Biochemist: The target is a MIP18 family-like domain-containing protein from Gammaproteobacteria: MQLPDDASDAAVEQLVWQQLRACFDPEIPFNIVDLGLVYEAMLGHRDDGQRTVQVKMTLTAPGCGMGGILVDDVRSKLELIPTVVEANVELVFDPPWGRHMMSESARLETGMF

The starting antibody Fv, with VH and VL each numbered sequentially, is: VH: EVKLLESGPGLVAPSESLSITCTISGFSITKRGVSWIRQPPGKGLEWLGVILSEGSTLFNSLFKSRLSITRDNSKSQVFLEMDSLQTDDTAMYYCAKAPTGPNSDYWGQGTSVTVSS VL: EIVMTQSPKFMSTSIGDRVNITCKATQNIGPNVTWYQQKPGQSPQALIFLAKFRATGVPARFTGSGSGTDFTLTINNVKSEDLADYFCLQYVNFLLTFGSGTKLEIK

Folding the sequences together gives this model.
Amino acid sequence: MQLPDDASDAAVEQLVWQQLRACFDPEIPFNIVDLGLVYEAMLGHRDDGQRTVQVKMTLTAPGCGMGGILVDDVRSKLELIPTVVEANVELVFDPPWGRHMMSESARLETGMF
Amino acid sequence: EVKLLESGPGLVAPSESLSITCTISGFSITKRGVSWIRQPPGKGLEWLGVILSEGSTLFNSLFKSRLSITRDNSKSQVFLEMDSLQTDDTAMYYCAKAPTGPNSDYWGQGTSVTVSS
Amino acid sequence: EIVMTQSPKFMSTSIGDRVNITCKATQNIGPNVTWYQQKPGQSPQALIFLAKFRATGVPARFTGSGSGTDFTLTINNVKSEDLADYFCLQYVNFLLTFGSGTKLEIK
């Protein structure tokens, strides 16, 4: 464990969002945070002080066969964070994703209005 | 304690198939993936592929046509199969827990495979 | 596909020296680089995760820096036990990619 021994939840939470921005949609080559695919990311704690992360996210196309692989990529990158021992990633499809959920910069960069 | 142990044939004739078993304890292969990596003598590491926790597989495109990765969840075993071996497939073959992390960097000790007549 | 370009291939150094090993990714991968050490006859062992965090038990003389595409492993005050091959690794979107490796020799 090579974070500072007293690393705050805020510091770990910043790493969570950094890692989520390192995950990319296979169909729209943009990060999943700016695409609006991450509905929820919450930090938790186990009794021994180790951390967990709970993520609810969606896909740009619900029938995409790459969904499970993206979920594993998200989980894998979150579990690289020191002190995070478990990431639970749930695919949800309510509400359905739409282009209105993208950040303004992502819409401009991709041309999706 | 997490352990991975590779078991393979040692010597394989050219054009034959390779089968290596990774036996795992200390984590569930239905909750974390297993990667296969090889290292030819005196050379760098080559990622071969992964079987993910949900059972799907991904392969290095250079090897995809020759590789199969399967598992037996009840025995906690992952299997690498590679067809049409040539002498340049001689390498140390490793299995490793996927993903690796600061407190989760687990590799097997590797098994040596020599492809020779 | 992401390619990791590692340099140098070989480095000969003296005890006490400072050594820099670099990796460059073909696209932005944030901090998602792991540095590995492989001593002769051993499996690779991780040194640095997420570009800058030392793995458990790794001496403070090993440091990592960089983000995006350019990453550096620095070994300060090289010791004889640092004789090893060093590799960068990235994990982005389904694939692992290793750098070609750097062989560090001690004079």
């Amino acid at each position: 464990m090579q974070l500072p021994d007293d690393a705050s939840d805020a510091a770990v939470e910043q790493l969570v969002w950094q890692q989520l921005r390192a995950c990319f949609d296979p169909e729209i080559p943009f990060n999943i945070v700016d695409l609006g695919l991450v509905y929820e990311a919450m930090l938790g704690h186990r009794d021994d002080g180790q951390r967990t992360v709970q993520v609810k996210m969606t896909l740009t196309a619900p029938g995409c066969g790459m969904g499970g692989i993206l979920v594993d990529d998200v989980r894998s990158k979150l579990e690289l964070i020191p002190t995070v021992v478990e990431a639970n990633v749930e695919l949800v499809f309510d509400p359905p994703w739409g282009r209105h959920m993208m950040s303004e910069s992502a819409r401009l960069e991709t041309g999706m209005f | 304690e997490v352990k991975l142990l590779e078991s393979g044939p040692g010597l394989v004739a050219p054009s034959e198939s390779l089968s290596i078993t990774c036996t795992i304890s200390g984590f569930s292969i239905t909750k974390r993936g297993v990667s296969w990596i090889r290292q030819p003598p005196g050379k760098g590491l080559e990622w071969l592929g992964v079987i993910l926790s949900e059972g799907s597989t991904l392969f290095n495109s250079l090897f995809k046509s020759r590789l199969s990765i399967t598992r037996d969840n009840s025995k906690s075993q992952v299997f690498l199969e590679m067809d049409s071996l040539q002498t340049d497939d001689t390498a140390m073959y490793y299995c490793a827990k996927a993903p690796t992390g600061p407190n989760s960097d687990y590799w097997g000790q590797g098994t040596s495979v020599t492809v020779s007549s | 596909e992401i390619v990791m370009t590692q340099s140098p291939k070989f480095m000969s150094t003296s005890i006490g020296d400072r050594v820099n090993i670099t990796c460059k990714a073909t696209q932005n991968i944030g901090p998602n680089v792991t540095w590995y050490q492989q001593k002769p006859g051993q499996s690779p062992q991780a040194l640095i995760f997420l570009a800058k965090f030392r793995a458990t038990g790794v001496p403070a003389r090993f440091t990592g820096s960089g983000s995006g595409t350019d990453f550096t492993l620095t070994i300060n005050n090289v010791k004889s036990e640092d004789l090893a091959d060093y590799f960068c690794l990235q994990y982005v979107n389904f694939l692992l990619t290793f750098g070609s490796g750097t062989k560090l020799e001690i004079k």

Structural biologist: Every structure and outcome here is a computed prediction, with nothing measured in a lab.

Biochemist: VL L50 rests against target L80 and I81, while VL N93 skims F24, D73 and K77. Does VL L50Y/N93Q favour binding or disfavour it?

Structural biologist: It strongly disfavours it in the prediction, so the starting design remains the current lead. The Fv can't be placed reliably, leaving no new contacts to interpret. Tyrosine may be too bulky for that hydrophobic patch, but either edit could be responsible.

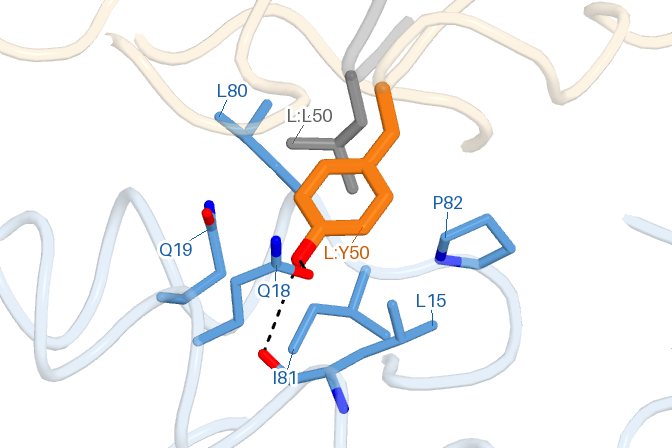
VL L50Y near target L80 and I81, with the old side chain gray, the new one orange and target residues blue. In every panel, a dashed line is a polar contact in that particular model; some don't hold up in repeat predictions, and the text doesn't count them.

Biochemist: VH L52 lies against target I69 and D72, and VH P99 against S76. Would ordering VH L52E/P99D give me a better binder than I have now?

Structural biologist: No, expect a far worse one. No dependable arrangement of the complex emerges. A glutamate beside target D72 might be repelled, and burying either new acid could be costly.

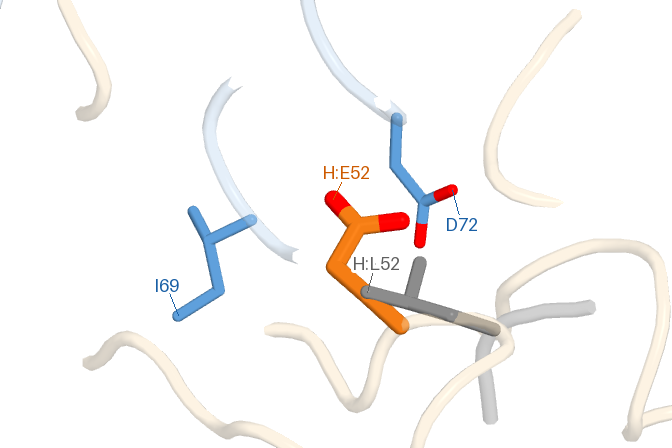
VH L52E beside target I69 and D72.

Biochemist: VL G30, in CDR-L1, has no consistent contact with the target. Does VL G30F do anything to binding at all?

Structural biologist: Yes, it strengthens predicted binding, and this design becomes the current lead. The ring settles against target A22 and F24, and VL Y91 gains contact with target L80. Phenylalanine probably buries hydrophobic surface that glycine cannot reach.

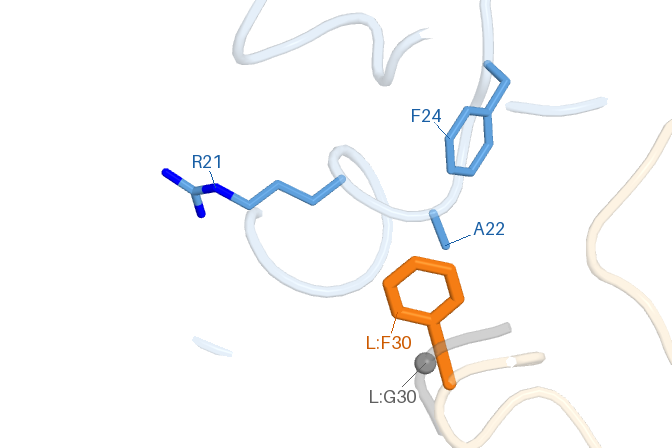
VL G30F with target R21, A22 and F24.

Biochemist: Now VL F30 covers target A22 and F24, and VL V92 has a backbone hydrogen bond to K77. Is VL F30D/V92R favourable or unfavourable?

Structural biologist: Neither, it seems from the prediction, so the current lead stays. The aspartate only grazes target Q18, while the arginine keeps the backbone bond and leans on target F24. Its long side chain may make up for the missing ring.

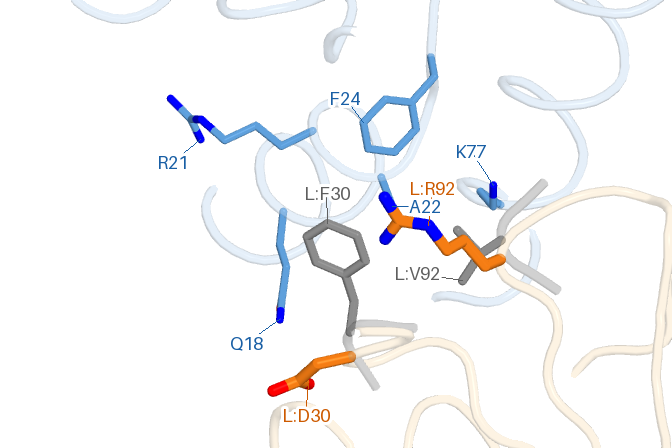
VL F30D/V92R among target Q18, A22, F24 and K77.

Biochemist: VL K52 forms a hydrogen bond with target M1, backbone to backbone, and VL N93 just brushes K77. Would ordering VL K52S/N93R get me a better binder?

Structural biologist: Yes, a better one as modelled, and both edits join the current lead. The serine hydrogen-bonds to the backbone of target M1, and the arginine lightly touches target F24, while VL R54 loses its packing against target Q2. These small shifts don't clearly explain the gain.

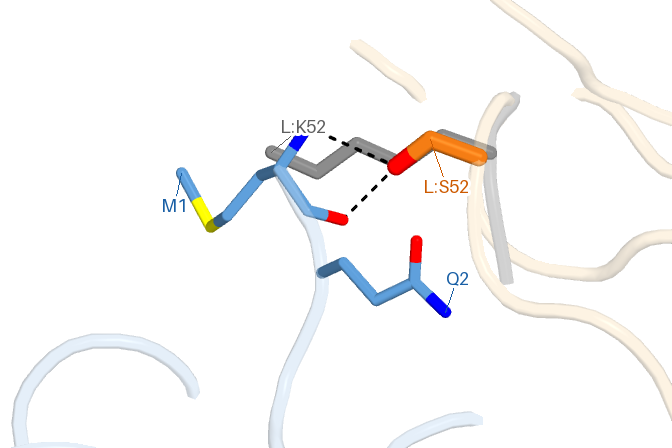
VL K52S next to target M1 and Q2.

Biochemist: VH R32 makes a salt bridge with target E79 but sits near the similarly charged R75, and VH L52 still meets target I69 and D72. Does VH R32K/L52V affect binding at all?

Structural biologist: Yes, it's predicted to strengthen it, making this the current lead. Both positions keep their partners, and VH G101 gains a backbone hydrogen bond with target E79. Packing is lost between VH P99 and target S76, VH P102 and target L80, and VL L50 and target I81. The smaller valine may let the loops settle differently, though the lysine could contribute too.

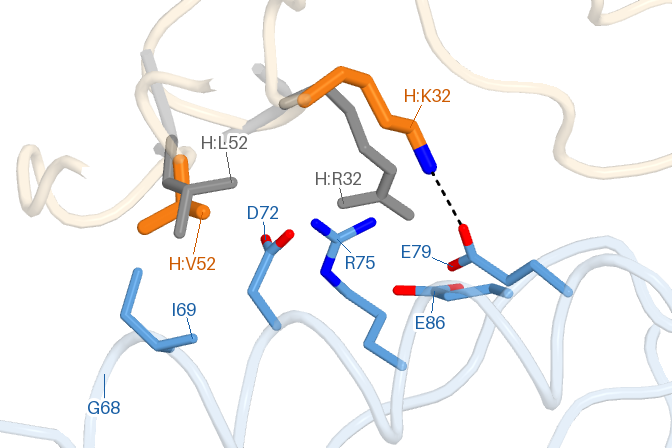
VH R32K/L52V with target I69, D72, R75 and E79.

Biochemist: VH G101 has that backbone bond to target E79, and VL P31 sits against target Q18. Does VH G101S with VL P31I help binding or hinder it?

Structural biologist: Neither, by the prediction, so they aren't kept. Serine preserves the bond, isoleucine still meets Q18, and VL L50 regains target I81. The replacements seem to do much the same jobs.

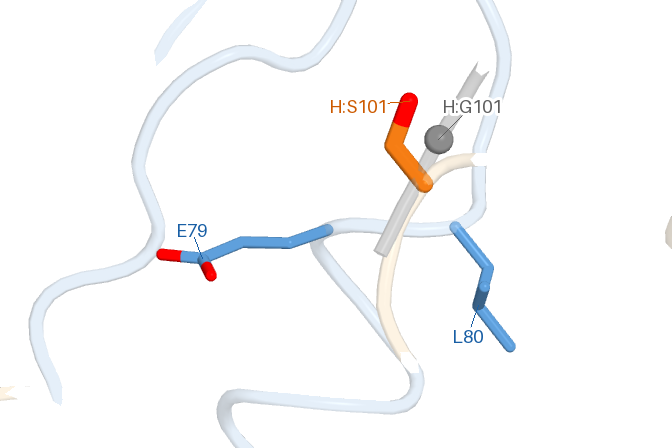
VH G101S alongside target E79 and L80.

Biochemist: VH S53 hydrogen-bonds to target D72. Would I get a better binder by ordering VH S53T with VL P31I, again replacing the proline at target Q18?

Structural biologist: No, expect an equivalent one. Threonine only skims target D72 and R75, isoleucine keeps Q18, and VL L50 again reaches target I81. Either that hydrogen bond matters little here or the added packing offsets its loss.

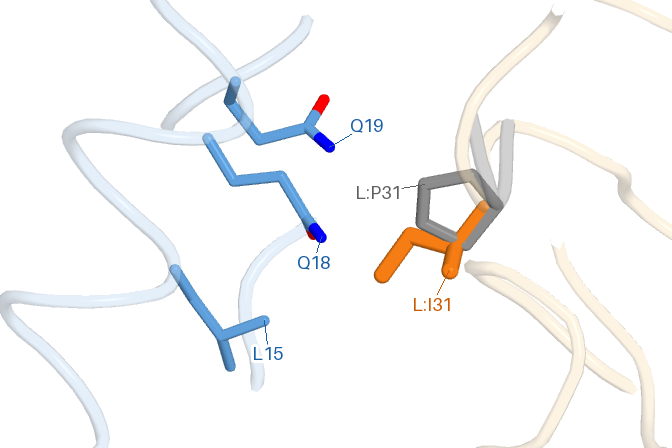
VL P31I near target L15, Q18 and Q19.

Biochemist: With VH V52 against target I69 and D72, and VH S53 bonded to D72, does VH V52L/S53T change binding at all?

Structural biologist: Yes, it weakens modelled binding, although both positions keep those contacts. VH P99 and P102 return to target S76 and L80, and VH G101 loses its bond to target E79. That largely reverses the shift seen when valine came in, so I suspect the leucine, but the pair doesn't isolate it.

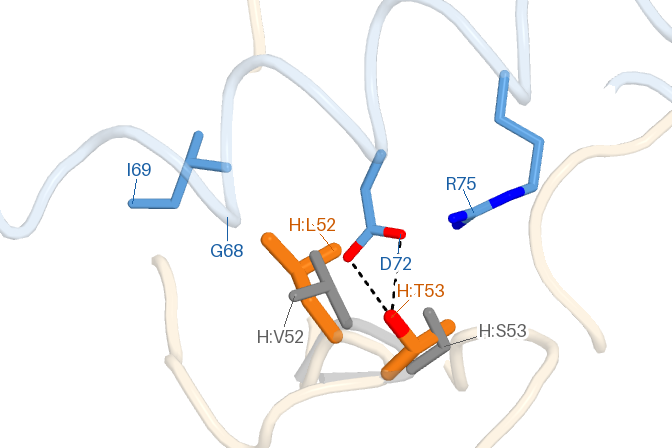
VH V52L/S53T facing target I69, D72 and R75.

Biochemist: What about VH G101S alone, at the glycine bonded to target E79? Does it favour binding or disfavour it?

Structural biologist: It's predicted to disfavour it. The bond disappears and serine merely brushes target E79 and L80, though VH P99, VH P102 and VL L50 regain packing. Glycine's flexibility may help CDR-H3 approach, but serine keeps the bond when paired with VL P31I, so the cost appears to depend on context.

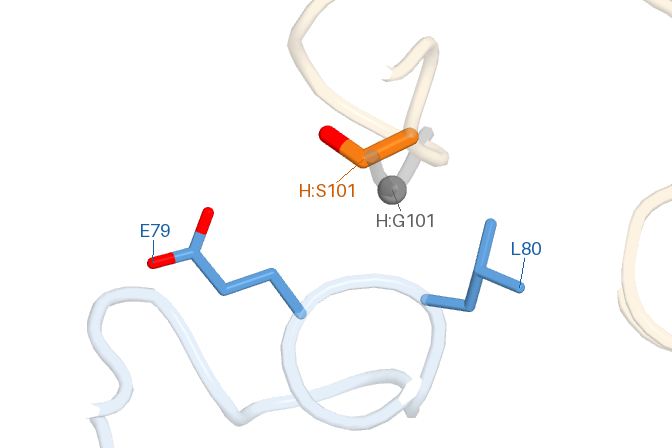
VH G101S with target E79 and L80.

Biochemist: In the current lead, VL R93 lies against target F24. Would ordering the reversion, VL R93N, give me a better binder?

Structural biologist: No, a worse one as computed. Asparagine makes no lasting contact, and VL Y91 loses its packing with target S76 and K77. This supports a role for arginine in the earlier paired gain, probably because it is long enough to reach the aromatic ring and steady CDR-L3.

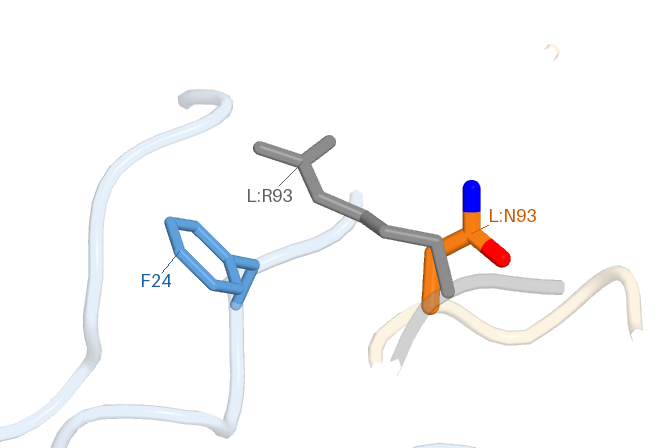
VL R93N beside target F24.

Biochemist: VH V52 contacts target I69 and D72, while VH P99 now just grazes target L80. Does VH V52L/P99L do anything to binding?

Structural biologist: Yes, predicted binding weakens. VH L52 keeps the same partners, and VH L99 finds no stable one. Another setback involving leucine at 52 suggests valine fits better, though losing proline's rigidity could also hurt.

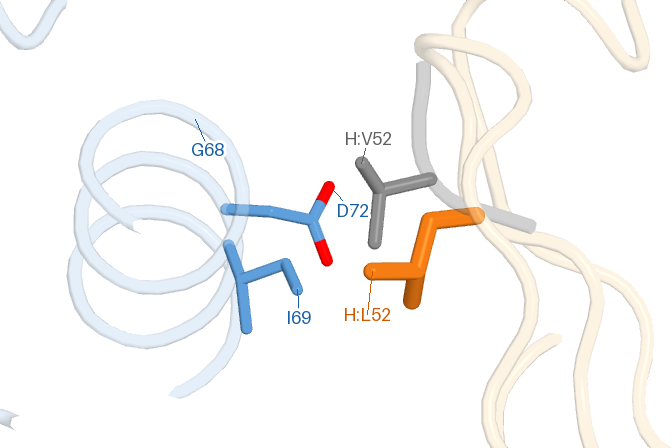
VH V52L near target G68, I69 and D72.

Biochemist: VL P31 touches target Q18, and VL Y91 spreads across target S76, K77 and L80. Does VL P31R/Y91Q work for binding or against it?

Structural biologist: Against it, in the prediction. Arginine makes only glancing contact with target L15 and Q18, as does glutamine with K77 and L80. The VH G101 bond to target E79 goes too, despite some added packing elsewhere. Losing the broad ring against the helix is a plausible cause, but the arginine may share the blame.

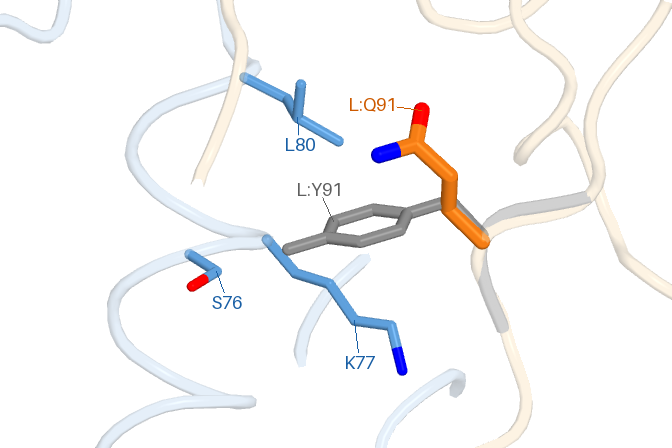
VL Y91Q with target S76, K77 and L80.

Biochemist: VH P99 is marginally in contact with target L80, and VH G101 bonds to E79. Would ordering VH P99S/G101S improve on what I have?

Structural biologist: No, it's modelled as an equivalent binder. VH S101 loses the bond and only skims E79, but VH S99 nestles against target S76, VL Y91 hydrogen-bonds to that same serine, and VL L50 reaches target I81. These gains may offset the cost of VH G101S alone.

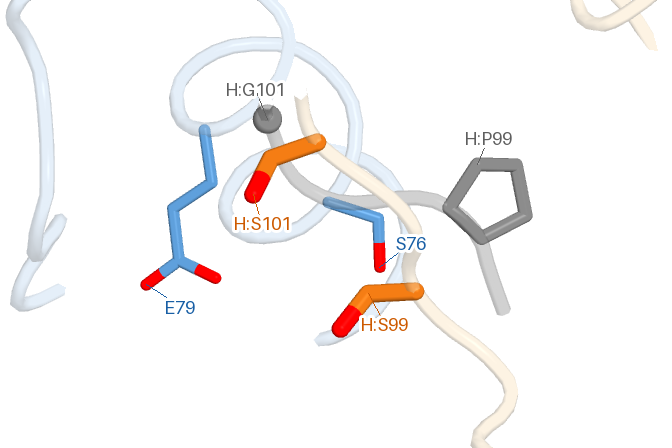
VH P99S/G101S near target S76 and E79, with the old binder laid onto the new pose.

Biochemist: VH L58 leans on target I69. Does VH L58V make any difference to binding?

Structural biologist: Not really, it's predicted to be neutral, so leucine stays. Valine still reaches I69, and VL L50 picks up target I81. A shorter hydrophobic side chain apparently suffices.

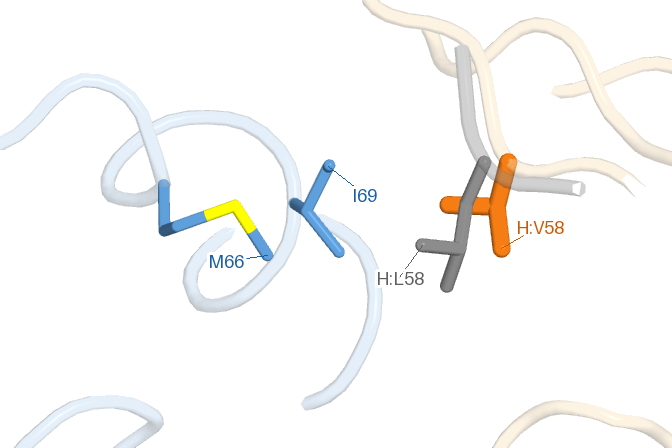
VH L58V beside target M66 and I69.

Biochemist: Returning to the tyrosine across target S76, K77 and L80, does VL Y91W favour binding or disfavour it?

Structural biologist: It disfavours it, as modelled. Tryptophan covers the same residues, but VH G101 loses its bond to target E79 while VH P99 meets target S76. The larger ring may nudge the neighbouring CDR-H3, so being aromatic doesn't seem to be enough.

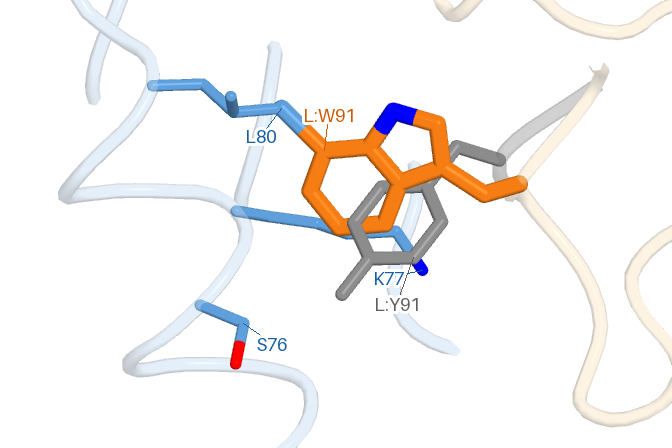
VL Y91W alongside target S76, K77 and L80.

Biochemist: VL F30 sits on target A22 and F24, and VL F53 on target Q2, L3 and P82. Would VL F30R/F53V be a better binder to order?

Structural biologist: No, the prediction is far worse. Arginine finds no steady partner, and valine retains only P82. Stripping rings from separate patches probably sacrifices much hydrophobic burial. I can't apportion the loss, especially since VL F30D is tolerated alongside V92R.

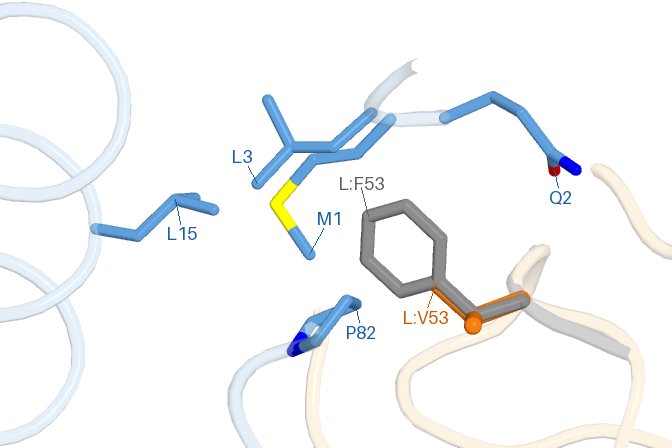
VL F53V among target Q2, L3, L15 and P82.

Biochemist: VH G33, in CDR-H1, makes no regular contact with the target. Does VH G33M do anything to binding at all?

Structural biologist: Not really, computed binding is about level, and glycine stays. Methionine brushes target D72 and S76. VH S53 gains a backbone hydrogen bond to target D72 and VL Y91 a hydrogen bond to S76, perhaps balancing the loss of the VH G101 bond to target E79.

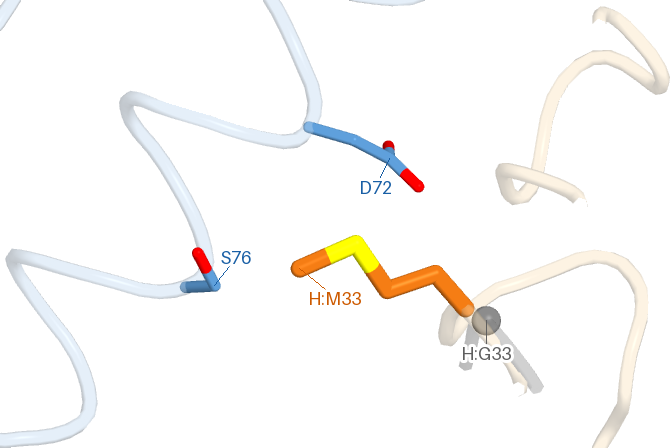
VH G33M near target D72 and S76.

Biochemist: Which design comes out best overall?

Structural biologist: The one carrying VH R32K/L52V and VL G30F/K52S/N93R. It's predicted to bind far better than the start, with a confidently modelled interface: VH: EVKLLESGPGLVAPSESLSITCTISGFSITKKGVSWIRQPPGKGLEWLGVIVSEGSTLFNSLFKSRLSITRDNSKSQVFLEMDSLQTDDTAMYYCAKAPTGPNSDYWGQGTSVTVSS VL: EIVMTQSPKFMSTSIGDRVNITCKATQNIFPNVTWYQQKPGQSPQALIFLASFRATGVPARFTGSGSGTDFTLTINNVKSEDLADYFCLQYVRFLLTFGSGTKLEIK

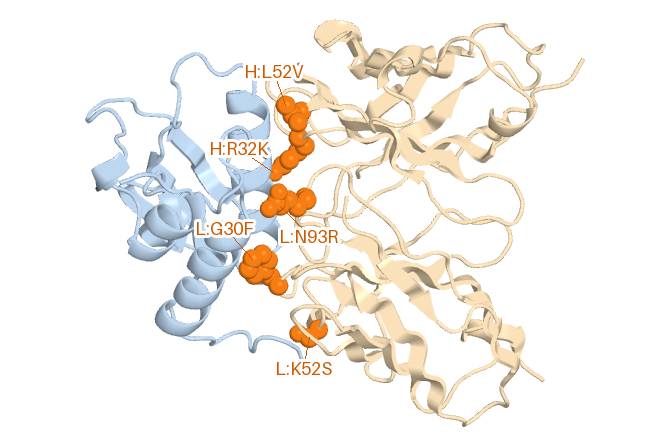
The whole final complex, with the target pale blue, the binder pale orange and side chains that differ from the start as orange spheres.

Biochemist: So what does this target want from a binder?

Structural biologist: The predictions favour covering target A22 and F24, with phenylalanine at VL 30 and arginine at VL 93, each supported by a single edit. Along target S76, K77 and L80, they prefer tyrosine at VL 91. Hydrophobic VL F49, L50 and F53 cover the region around target L80, P82 and the N-terminus, though their individual contributions aren't isolated.

Target I69 is met by VH V52, S56 and L58 and VL F94. Compact valine appears preferable at VH 52, while leucine or valine serves at VH 58. The target's acids find polar partners: D72 takes a seemingly dispensable hydrogen bond from VH S53, and E79 pairs with VH K32 and the backbone of VH 101, where glycine is the safer choice.

The predictions argue against tryptophan at VL 91 and asparagine at VL 93. From paired edits only, they also caution against acids at VH 52 and 99, tyrosine at VL 50, glutamine at VL 91, and giving up the rings at VL 30 and 53 together.